Client: My target is the penicillinase repressor from Eubacteriales, possibly just one domain of it: MLNTRELDILNILWNSGVPMTSSDIVNAGRGLSQSTVQAVLRKLLNANLVKVSGITHSGNVLSRQYEPEASSKNIILHQFLEDYRNFSNIISKEELLTSIVKLSEDSEKRKNEIKELKKVLANLEKGE

The starting design is an antibody Fv: VH: EVQLVESGGGLVQPGGSLRLSCAASGFIVSLNGMSWVRQAPGKGLEWVSVIIGFSLTHYADSVKGRFTISRHNSKNTLYLQMNSLRAEDTAVYYCARVKRSKFVWGQGTTVTVSS VL: DIVMTQSPSFLSASVGDRVTITCRASQGIGDYLAWYQQKPGKAPKLLIYAADKLASGVPSRFSGSGSGTEFTLTISSLQPEDFATYYCQQFYSPSNLTFGQGTKLEIK

Backbone model:
Amino acid sequence: MLNTRELDILNILWNSGVPMTSSDIVNAGRGLSQSTVQAVLRKLLNANLVKVSGITHSGNVLSRQYEPEASSKNIILHQFLEDYRNFSNIISKEELLTSIVKLSEDSEKRKNEIKELKKVLANLEKGE
Amino acid sequence: EVQLVESGGGLVQPGGSLRLSCAASGFIVSLNGMSWVRQAPGKGLEWVSVIIGFSLTHYADSVKGRFTISRHNSKNTLYLQMNSLRAEDTAVYYCARVKRSKFVWGQGTTVTVSS
Amino acid sequence: DIVMTQSPSFLSASVGDRVTITCRASQGIGDYLAWYQQKPGKAPKLLIYAADKLASGVPSRFSGSGSGTEFTLTISSLQPEDFATYYCQQFYSPSNLTFGQGTKLEIK
């Protein structure tokens, strides 16, 4: 299970669109210390949720650059699904789907999301 | 769909100031790397600035100290504050979202610095 | 800053020709490279990202290759609408997201 700081750093990496050093992550984050970022990156690296993508200059020193592993999306999704499974007798799949779609405040975006979800459901019905 | 619409360009005298805006729809500006790029008449593309996350900003040497990239989260809008403008800052200015080692571009707004 | 150098700066070719444009980085940048097409008066259009991945809606005659310091954009059979200027851009570090100087492609 990923804690809040691990999720925060993964989110920074996924949203940045570029490889980042630990100093870059500190500056992109809110309230993150260098020591916290380095400790979290070490843990995420050992768990194969991030990788070293290269080396660049950070000031006068060479520093590792990090990017997220694609598997980190799967771990985040799995963690969410385990939480949902524990509450599935209270929250139906229909209620969850409705709430997710309603997160989009833009009506045109919502219509497109519904259209794509219909395609997904149709494909699943074919017995994948 | 993703849209980026730049505005705020115009004619300005050397030494003047101008603020460009980039209104975004289809994604959340604060959750993305955002960039400005410019192109002087008849010239190539020149990267200007990037903002990532809360406070990570970088600038091209040609604009450092004079330009400031920022955003307004509730308006979902990216800004470029341009101070101490020079004739060589004359260009079309594009905003872009940084996504998986690529830009998604706006349409541009024109800045002309002339007396 | 990572300097991106394109060659040639100018290219003239006939419809149906195979065209290759090269982009060289001043240091290794992995596969953190994109290619763009720009027509006069228009915003740049993404062709290739991550060095070799074709962007959505881009014709299959466009392809990219390379890694590290040397990258190529190939148009396998040149079409009249491919008259444009082409740019590479590196995304190796957020401190500079620099472009090549461009390659102007004219159709004979």
């Amino acid at each position: 299970m990923l804690n809040t700081r691990e999720l925060d750093i993964l989110n920074i990496l996924w949203n940045s669109g570029v490889p980042m050093t630990s100093s870059d992550i500190v500056n992109a984050g809110r309230g993150l210390s260098q020591s916290t970022v380095q400790a979290v990156l070490r843990k995420l690296l050992n768990a194969n949720l991030v990788k070293v993508s290269g080396i660049t200059h950070s000031g006068n020193v060479l520093s590792r650059q990090y990017e997220p592993e694609a598997s980190s999306k799967n771990i985040i999704l799995h963690q969410f699904l385990e939480d949902y499974r524990n509450f599935s007798n209270i929250i139906s799949k229909e209620e969850l789907l409705t709430s997710i779609v309603k997160l989009s405040e833009d009506s045109e975006k919502r219509k497109n999301e519904i259209k794509e979800l219909k395609k997904v459901l149709a494909n699943l019905e074919k017995g994948e | 769909e993703v849209q980026l619409v730049e505005s705020g360009g115009g004619l300005v005298q050397p030494g003047g100031s101008l603020r460009l805006s980039c209104a975004a729809s289809g994604f959340i500006v604060s959750l993305n790397g955002m960039s400005w790029v410019r192109q002087a008449p008849g010239k190539g593309l020149e990267w200007v600035s990037v903002i990532i996350g809360f406070s990570l900003t970088h600038y091209a040497d040609s604009v450092k100290g004079r330009f400031t990239i920022s955003r307004h989260n509730s308006k979902n809008t990216l800004y470029l504050q341009m101070n101490s403008l020079r004739a060589e800052d004359t260009a079309v200015y594009y905003c872009a979202r940084v996504k998986r080692s690529k830009f998604v571009w706006g349409q541009g707004t024109t800045v002309t610095v002339s007396s | 800053d990572i300097v991106m150098t394109q060659s040639p700066s100018f290219l003239s070719a006939s419809v149906g020709d195979r065209v290759t444009i090269t982009c060289r980085a001043s240091q290794g940048i992995g596969d953190y490279l994109a290619w763009y097409q720009q027509k006069p008066g228009k915003a740049p259009k993404l062709l290739i990202y991550a060095a070799d991945k074709l962007a959505s809606g881009v014709p299959s005659r466009f392809s990219g290759s390379g890694s590290g310091t040397e990258f190529t954009l190939t148009i396998s059979s040149l079409q009249p609408e491919d008259f444009a200027t082409y740019y590479c851009q590196q995304f190796y570090s957020p401190s500079n997201l620099t472009f090549g100087q461009g390659t102007k492609l004219e159709i004979k």

How does it sit?

Consultant: Every structure and outcome here is computed, not measured. With each chain numbered sequentially, heavy CDR-H2 lies against the target's S16, D24, N27, A28 and R30. Heavy G33 and S101 form backbone hydrogen bonds with target N15 and G17, and heavy V98 also rests on G17. Light Y32 covers target P19, S53 and E67, light Y92 reaches the strand residues I55 and Q65, and light P94 leans on V18.

Client: What does heavy I to V at position 52 do?

Consultant: I52, in CDR-H2, rests against target S16. The mutation is predicted to weaken binding. No reliable pose emerges, but valine is one carbon shorter and may fill that space less well.

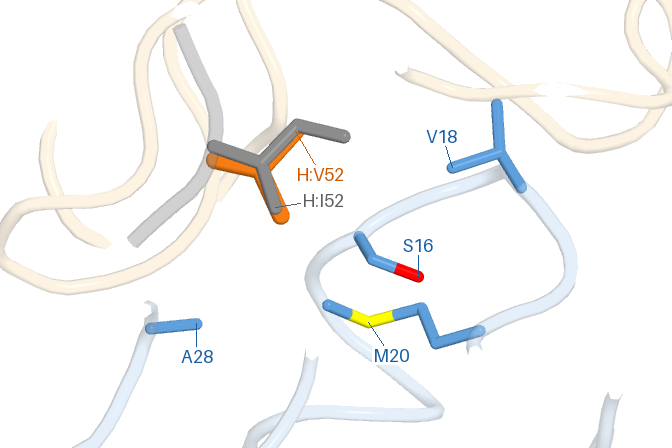
Heavy I to V at position 52 near target S16, V18, M20 and A28, with the old side chain gray, the new one orange and target residues blue. Here and below, any dashes link polar atoms that lie close in one sampled model; the discussion ignores those that don't recur across predictions.

Client: And heavy G to W at position 33?

Consultant: G33, in CDR-H1, bonds backbone to backbone with target N15. This mutant is inferior by the score, and its placement is uncertain. Such a close approach probably leaves no room for an indole ring.

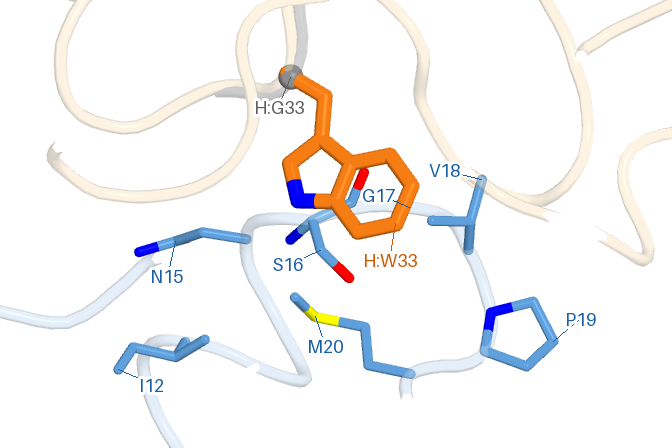
Heavy G to W at position 33, laid onto the reference pose near target N15, S16 and G17.

Client: How about heavy L to F at position 56 with light P to L at position 94?

Consultant: L56 nestles against target D24, N27 and A28 and shares a backbone hydrogen bond with N27, while P94, in CDR-L3, touches V18. The pair is expected to reduce affinity. With no dependable pose, I cannot separate a bulkier ring at heavy 56 from the loss of proline's rigidity at light 94.

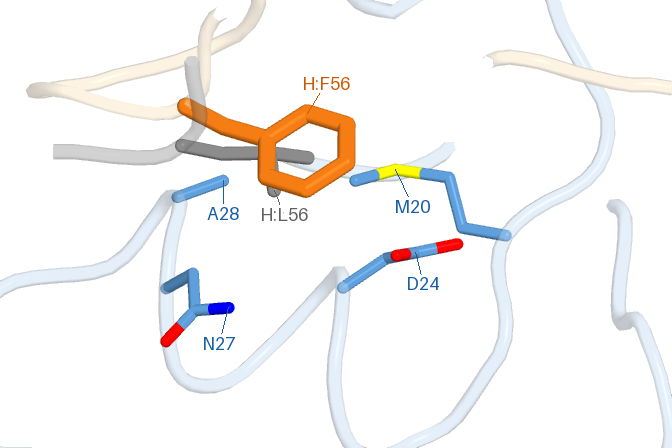
Heavy L to F at position 56 beside target M20, D24, N27 and A28.

Client: Take heavy L to P at position 56 and light Y to V at position 92.

Consultant: L56 holds that patch around target N27. Y92, in CDR-L3, hydrogen-bonds to the I55 backbone and both lies against and bonds to Q65. The modelled interface deteriorates, leaving the pose unresolved. Proline lacks a backbone NH and valine lacks tyrosine's reach, so either could be responsible.

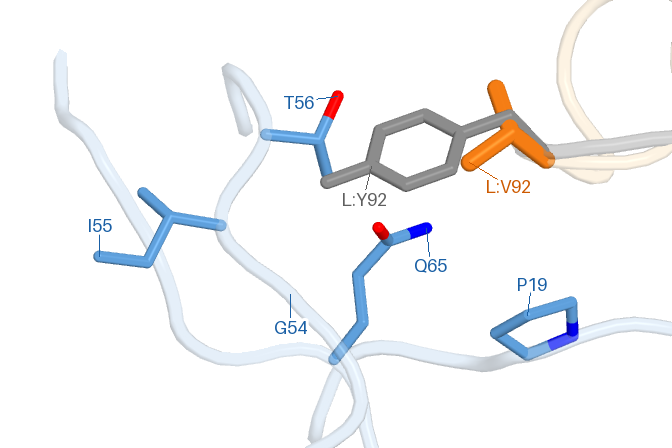
Light Y to V at position 92, overlaid on the reference pose near target I55 and Q65.

Client: Suppose heavy I to A at position 52, G to N at position 53 and S to Q at position 55 join light Y to G at position 32.

Consultant: I52 meets target S16, G53 grazes A28, and S55 bonds to the N27 backbone. Light Y32, in CDR-L1, spans P19, S53 and E67, hydrogen-bonding to the last. Together these mutations are predicted to weaken binding, and no trustworthy pose results. Stripping back two contacting side chains is a plausible cause, though none is tested alone.

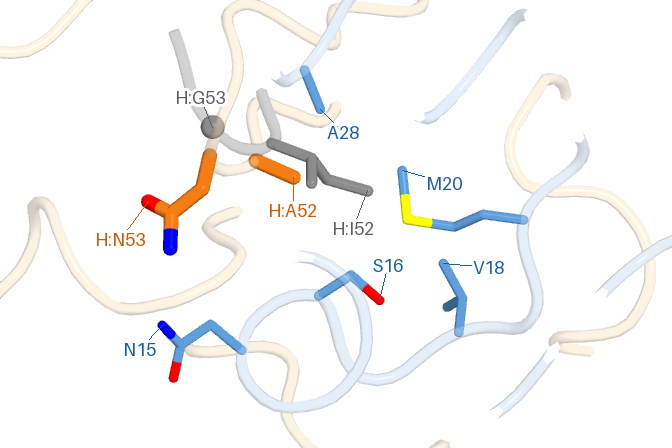
Heavy I to A at position 52 and G to N at position 53, placed on the reference pose near target S16 and A28.

Client: What about light Y to H at position 32?

Consultant: This again replaces the ring over target P19, S53 and E67. The mutation is expected to enhance affinity, and the mutant becomes the reference. H32 keeps the P19 contact and the hydrogen bond to E67 while no longer pressing on S53 or E67. A compact polar ring may fit better beside that carboxylate.

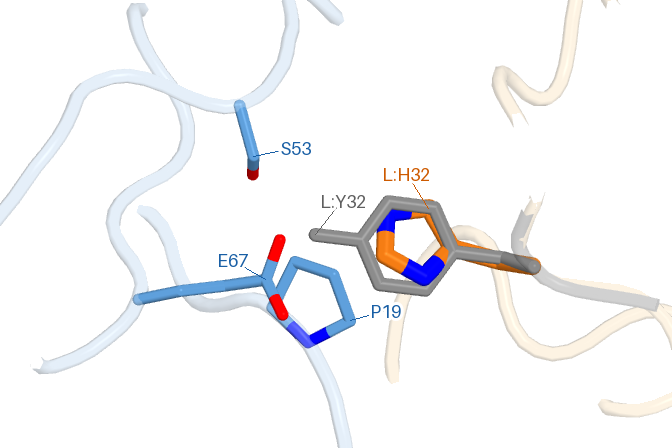
Light Y to H at position 32 with target P19, S53 and E67.

Client: And light Y to S at position 92 plus S to Y at position 93?

Consultant: Y92 lies against and bonds to target I55 and Q65, whereas S93 only brushes P19 and Q65. By the score this mutant is inferior, and it has no convincing pose. I suspect a ring at 93 cannot substitute for one at 92.

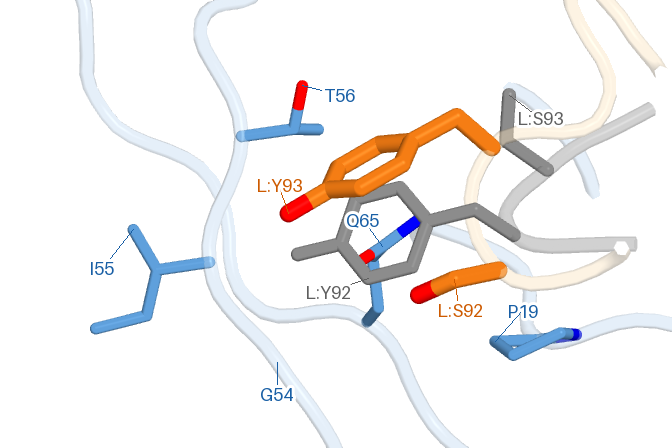
Light Y to S at position 92 and S to Y at position 93 near target P19, I55 and Q65.

Client: What happens with heavy I to V at position 52 and G to L at position 53?

Consultant: I52 sits on target S16, and G53 skims A28. The modelled interface deteriorates sharply, with no settled pose. Valine alone is already unfavorable on the starting design, and leucine may add crowding where glycine lets the loop pass close.

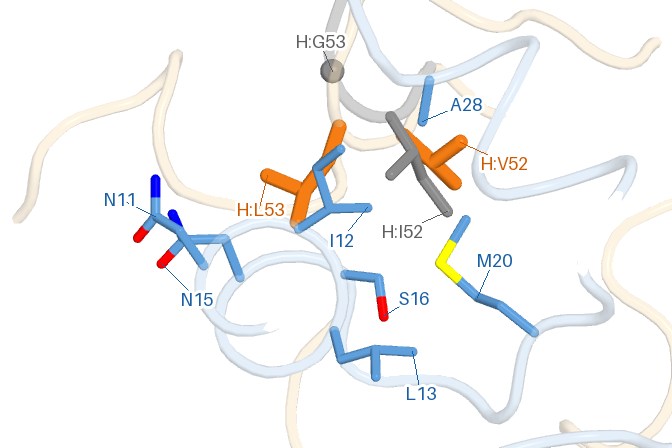
Heavy I to V at position 52 and G to L at position 53, superposed on the reference pose near target N15, S16 and A28.

Client: Consider heavy N to K at position 32 with light S to T at position 93.

Consultant: Both old residues make only glancing contact, heavy N32 with target N15 and light S93 with P19 and Q65. The pair is predicted to strengthen binding and is carried forward. K32 lies along N15 and hydrogen-bonds to it, while T93 stays peripheral, now also brushing T56. Heavy I52 gains contact with M20, F54 with G29, and R100 forms a salt bridge with E67, although heavy S55 and S101 lose their backbone-to-backbone bonds. Lysine's reach may help, but the credit cannot be divided.

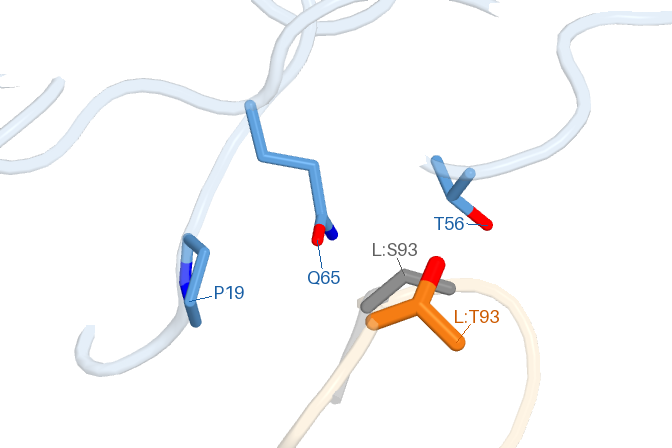
Light S to T at position 93 near target P19, T56 and Q65.

Client: How does light Y to F at position 92 fare?

Consultant: Y92 hydrogen-bonds to the target's I55 backbone and to Q65, against which it also rests. Predicted binding is essentially unchanged, so the reference stays. F92 loses the side-chain hydrogen bonds but lies against I55 and Q65 and keeps its backbone bond to Q65. Heavy S101 regains its bond to G17, and the heavy R100 salt bridge goes. The ring seems to matter more than the hydroxyl.

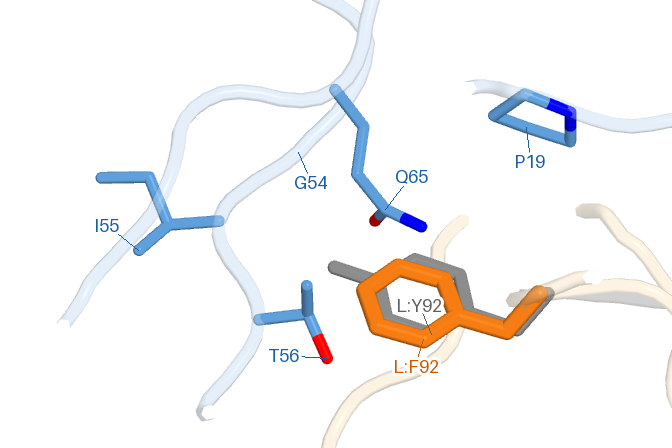
Light Y to F at position 92 beside target I55, T56 and Q65.

Client: And heavy G to A at position 33 with light P to D at position 94?

Consultant: G33 has its backbone bond to target N15, and P94 touches V18 and D24. This combination is expected to reduce affinity greatly. A33 keeps the bond and adds contact with S16, while D94 gives up the proline's contacts and sits close to target D24. Repulsion between the carboxylates is a likely reason, though alanine may contribute.

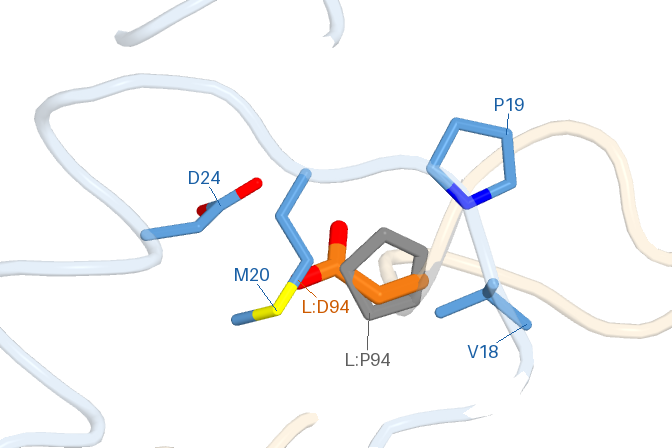
Light P to D at position 94 near target V18 and D24.

Client: What of heavy H to Y at position 58 with light Y to F at position 92?

Consultant: H58, in CDR-H2, has no steady target contact, and Y92 engages target I55 and Q65. The modelled interface improves, making this the reference. Y58 hydrogen-bonds to target D24, and F92 lies across G54, I55 and Q65, keeping its backbone bond. The heavy R100 salt bridge again disappears. Since F92 alone makes little difference, the gain probably comes from tyrosine reaching D24.

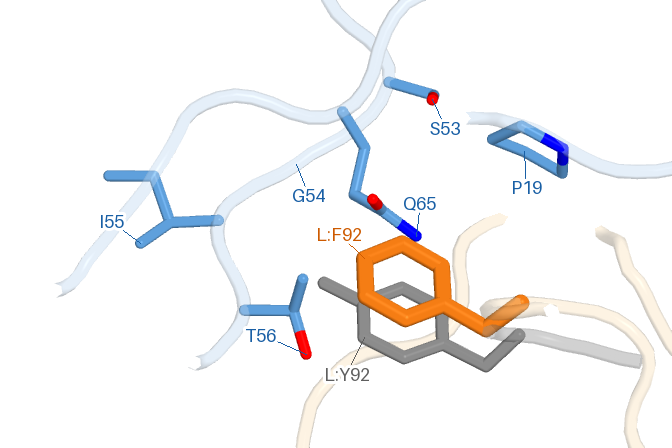
Light Y to F at position 92 with target G54, I55 and Q65.

Client: Now heavy K to Y at position 32 and G to Y at position 33?

Consultant: Both residues meet target N15, K32 through side-chain contact and G33 through its backbone. The mutant is far inferior by the score and cannot be placed reliably. Crowding at 33 would agree with the tryptophan result, but losing the lysine may also matter.

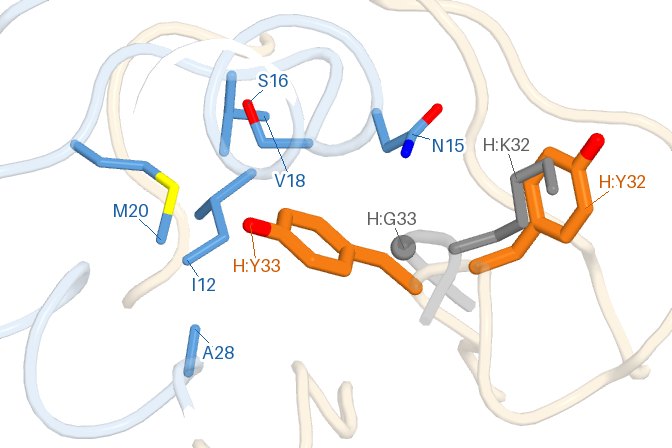
Heavy K to Y at position 32 and G to Y at position 33 near target N15 and S16.

Client: Take heavy F to Y at position 54 and R to D at position 100, with light G to S at position 30 and F to G at position 91.

Consultant: Heavy F54 rests on target G29 and R30 and has a backbone bond to A28, while R100, in CDR-H3, grazes G17. Light G30 has no lasting contact, and F91 leans on V18. The set is predicted to strengthen binding and becomes the reference. Y54 keeps those contacts and adds a hydrogen bond to R30. D100 skims G17, S30 skims S53, and G91 just reaches V18 and P19. Heavy S101 is bonded to G17 again. The new hydroxyl is an appealing explanation, but no mutant isolates it.

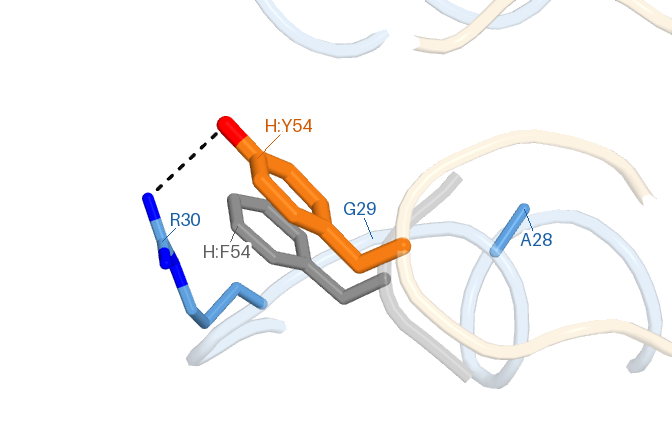
Heavy F to Y at position 54 beside target A28, G29 and R30.

Client: And heavy S to K at position 101?

Consultant: S101, in CDR-H3, makes that backbone bond with target G17. Lysine is expected to reduce affinity substantially. K101 has no stable contact, heavy L31 leaves N15 and Y54 leaves G29, although S55 recovers a backbone bond to N27. An earlier mutant improves despite losing the G17 bond, so the long, charged side chain may be disturbing the fit more widely.

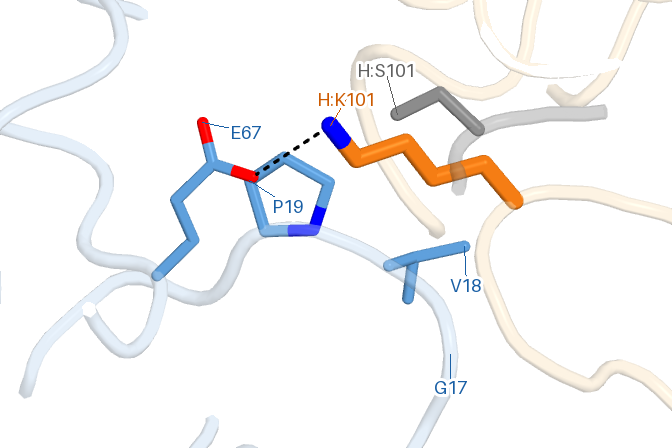
Heavy S to K at position 101 near target G17, V18, P19 and E67.

Client: What about heavy S to Q at position 55, with light S to N at position 30, G to Y at position 91 and F to Y at position 92?

Consultant: Heavy S55 bonds to the target's N27 backbone. Light S30 brushes S53, G91 brushes V18 and P19, and F92 covers G54, I55 and Q65. The modelled interface deteriorates, so the reference stands. Q55 bonds to N27 through its backbone, N30 bonds to the S53 backbone, Y91 touches V18, and Y92 restores hydrogen bonds to I55 and Q65. Light H32 also presses on E67, but heavy Y54 loses G29 and S101 loses G17. These contacts do not clearly explain the result.

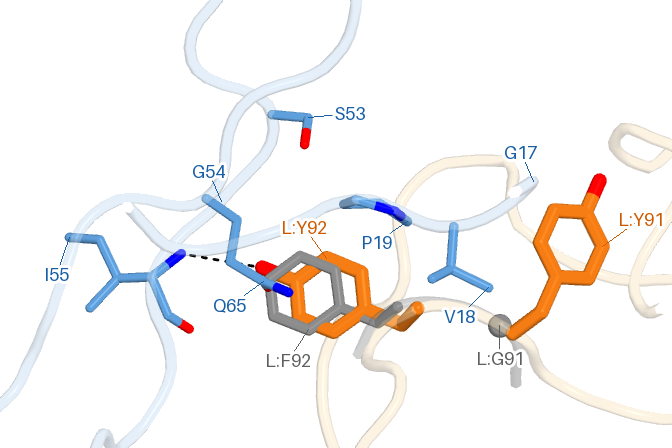
Light G to Y at position 91 and F to Y at position 92 near target V18, I55 and Q65.

Client: Which design comes out best overall?

Consultant: The one carrying heavy K32, Y54, Y58 and D100 with light S30, H32, G91, F92 and T93. It is far superior to the start by the score, though its predicted interface is only moderately confident.

Its sequence is: VH: EVQLVESGGGLVQPGGSLRLSCAASGFIVSLKGMSWVRQAPGKGLEWVSVIIGYSLTYYADSVKGRFTISRHNSKNTLYLQMNSLRAEDTAVYYCARVKDSKFVWGQGTTVTVSS VL: DIVMTQSPSFLSASVGDRVTITCRASQGISDHLAWYQQKPGKAPKLLIYAADKLASGVPSRFSGSGSGTEFTLTISSLQPEDFATYYCQQGFTPSNLTFGQGTKLEIK

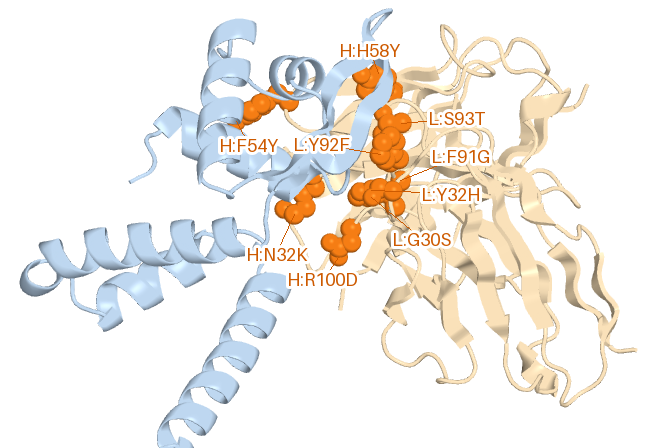
The whole final complex, with the target pale blue, the binder pale orange and side chains that differ from the start as orange spheres.

Client: So what does this target want from a binder?

Consultant: The predictions favor close backbone approaches to target N15 and G17, with glycine at heavy 33 and serine at heavy 101, and lysine at heavy 32 reaching N15. In CDR-H2 they favor isoleucine at 52 against S16 and M20, glycine at 53, serine at 55 and leucine at 56 by N27, and tyrosines at 54 and 58 bonding to R30 and D24. On the light chain they favor histidine at 32 between P19 and E67, an aromatic ring at 92 over I55 and Q65, and proline at 94 against V18.

They argue against bulk at heavy 33, lysine at heavy 101 and shortening heavy 52. Less certainly, because those mutations come in groups, they disfavor enlarging heavy 53, replacing heavy 56, removing the ring at light 92 and placing an acid at light 94 beside target D24.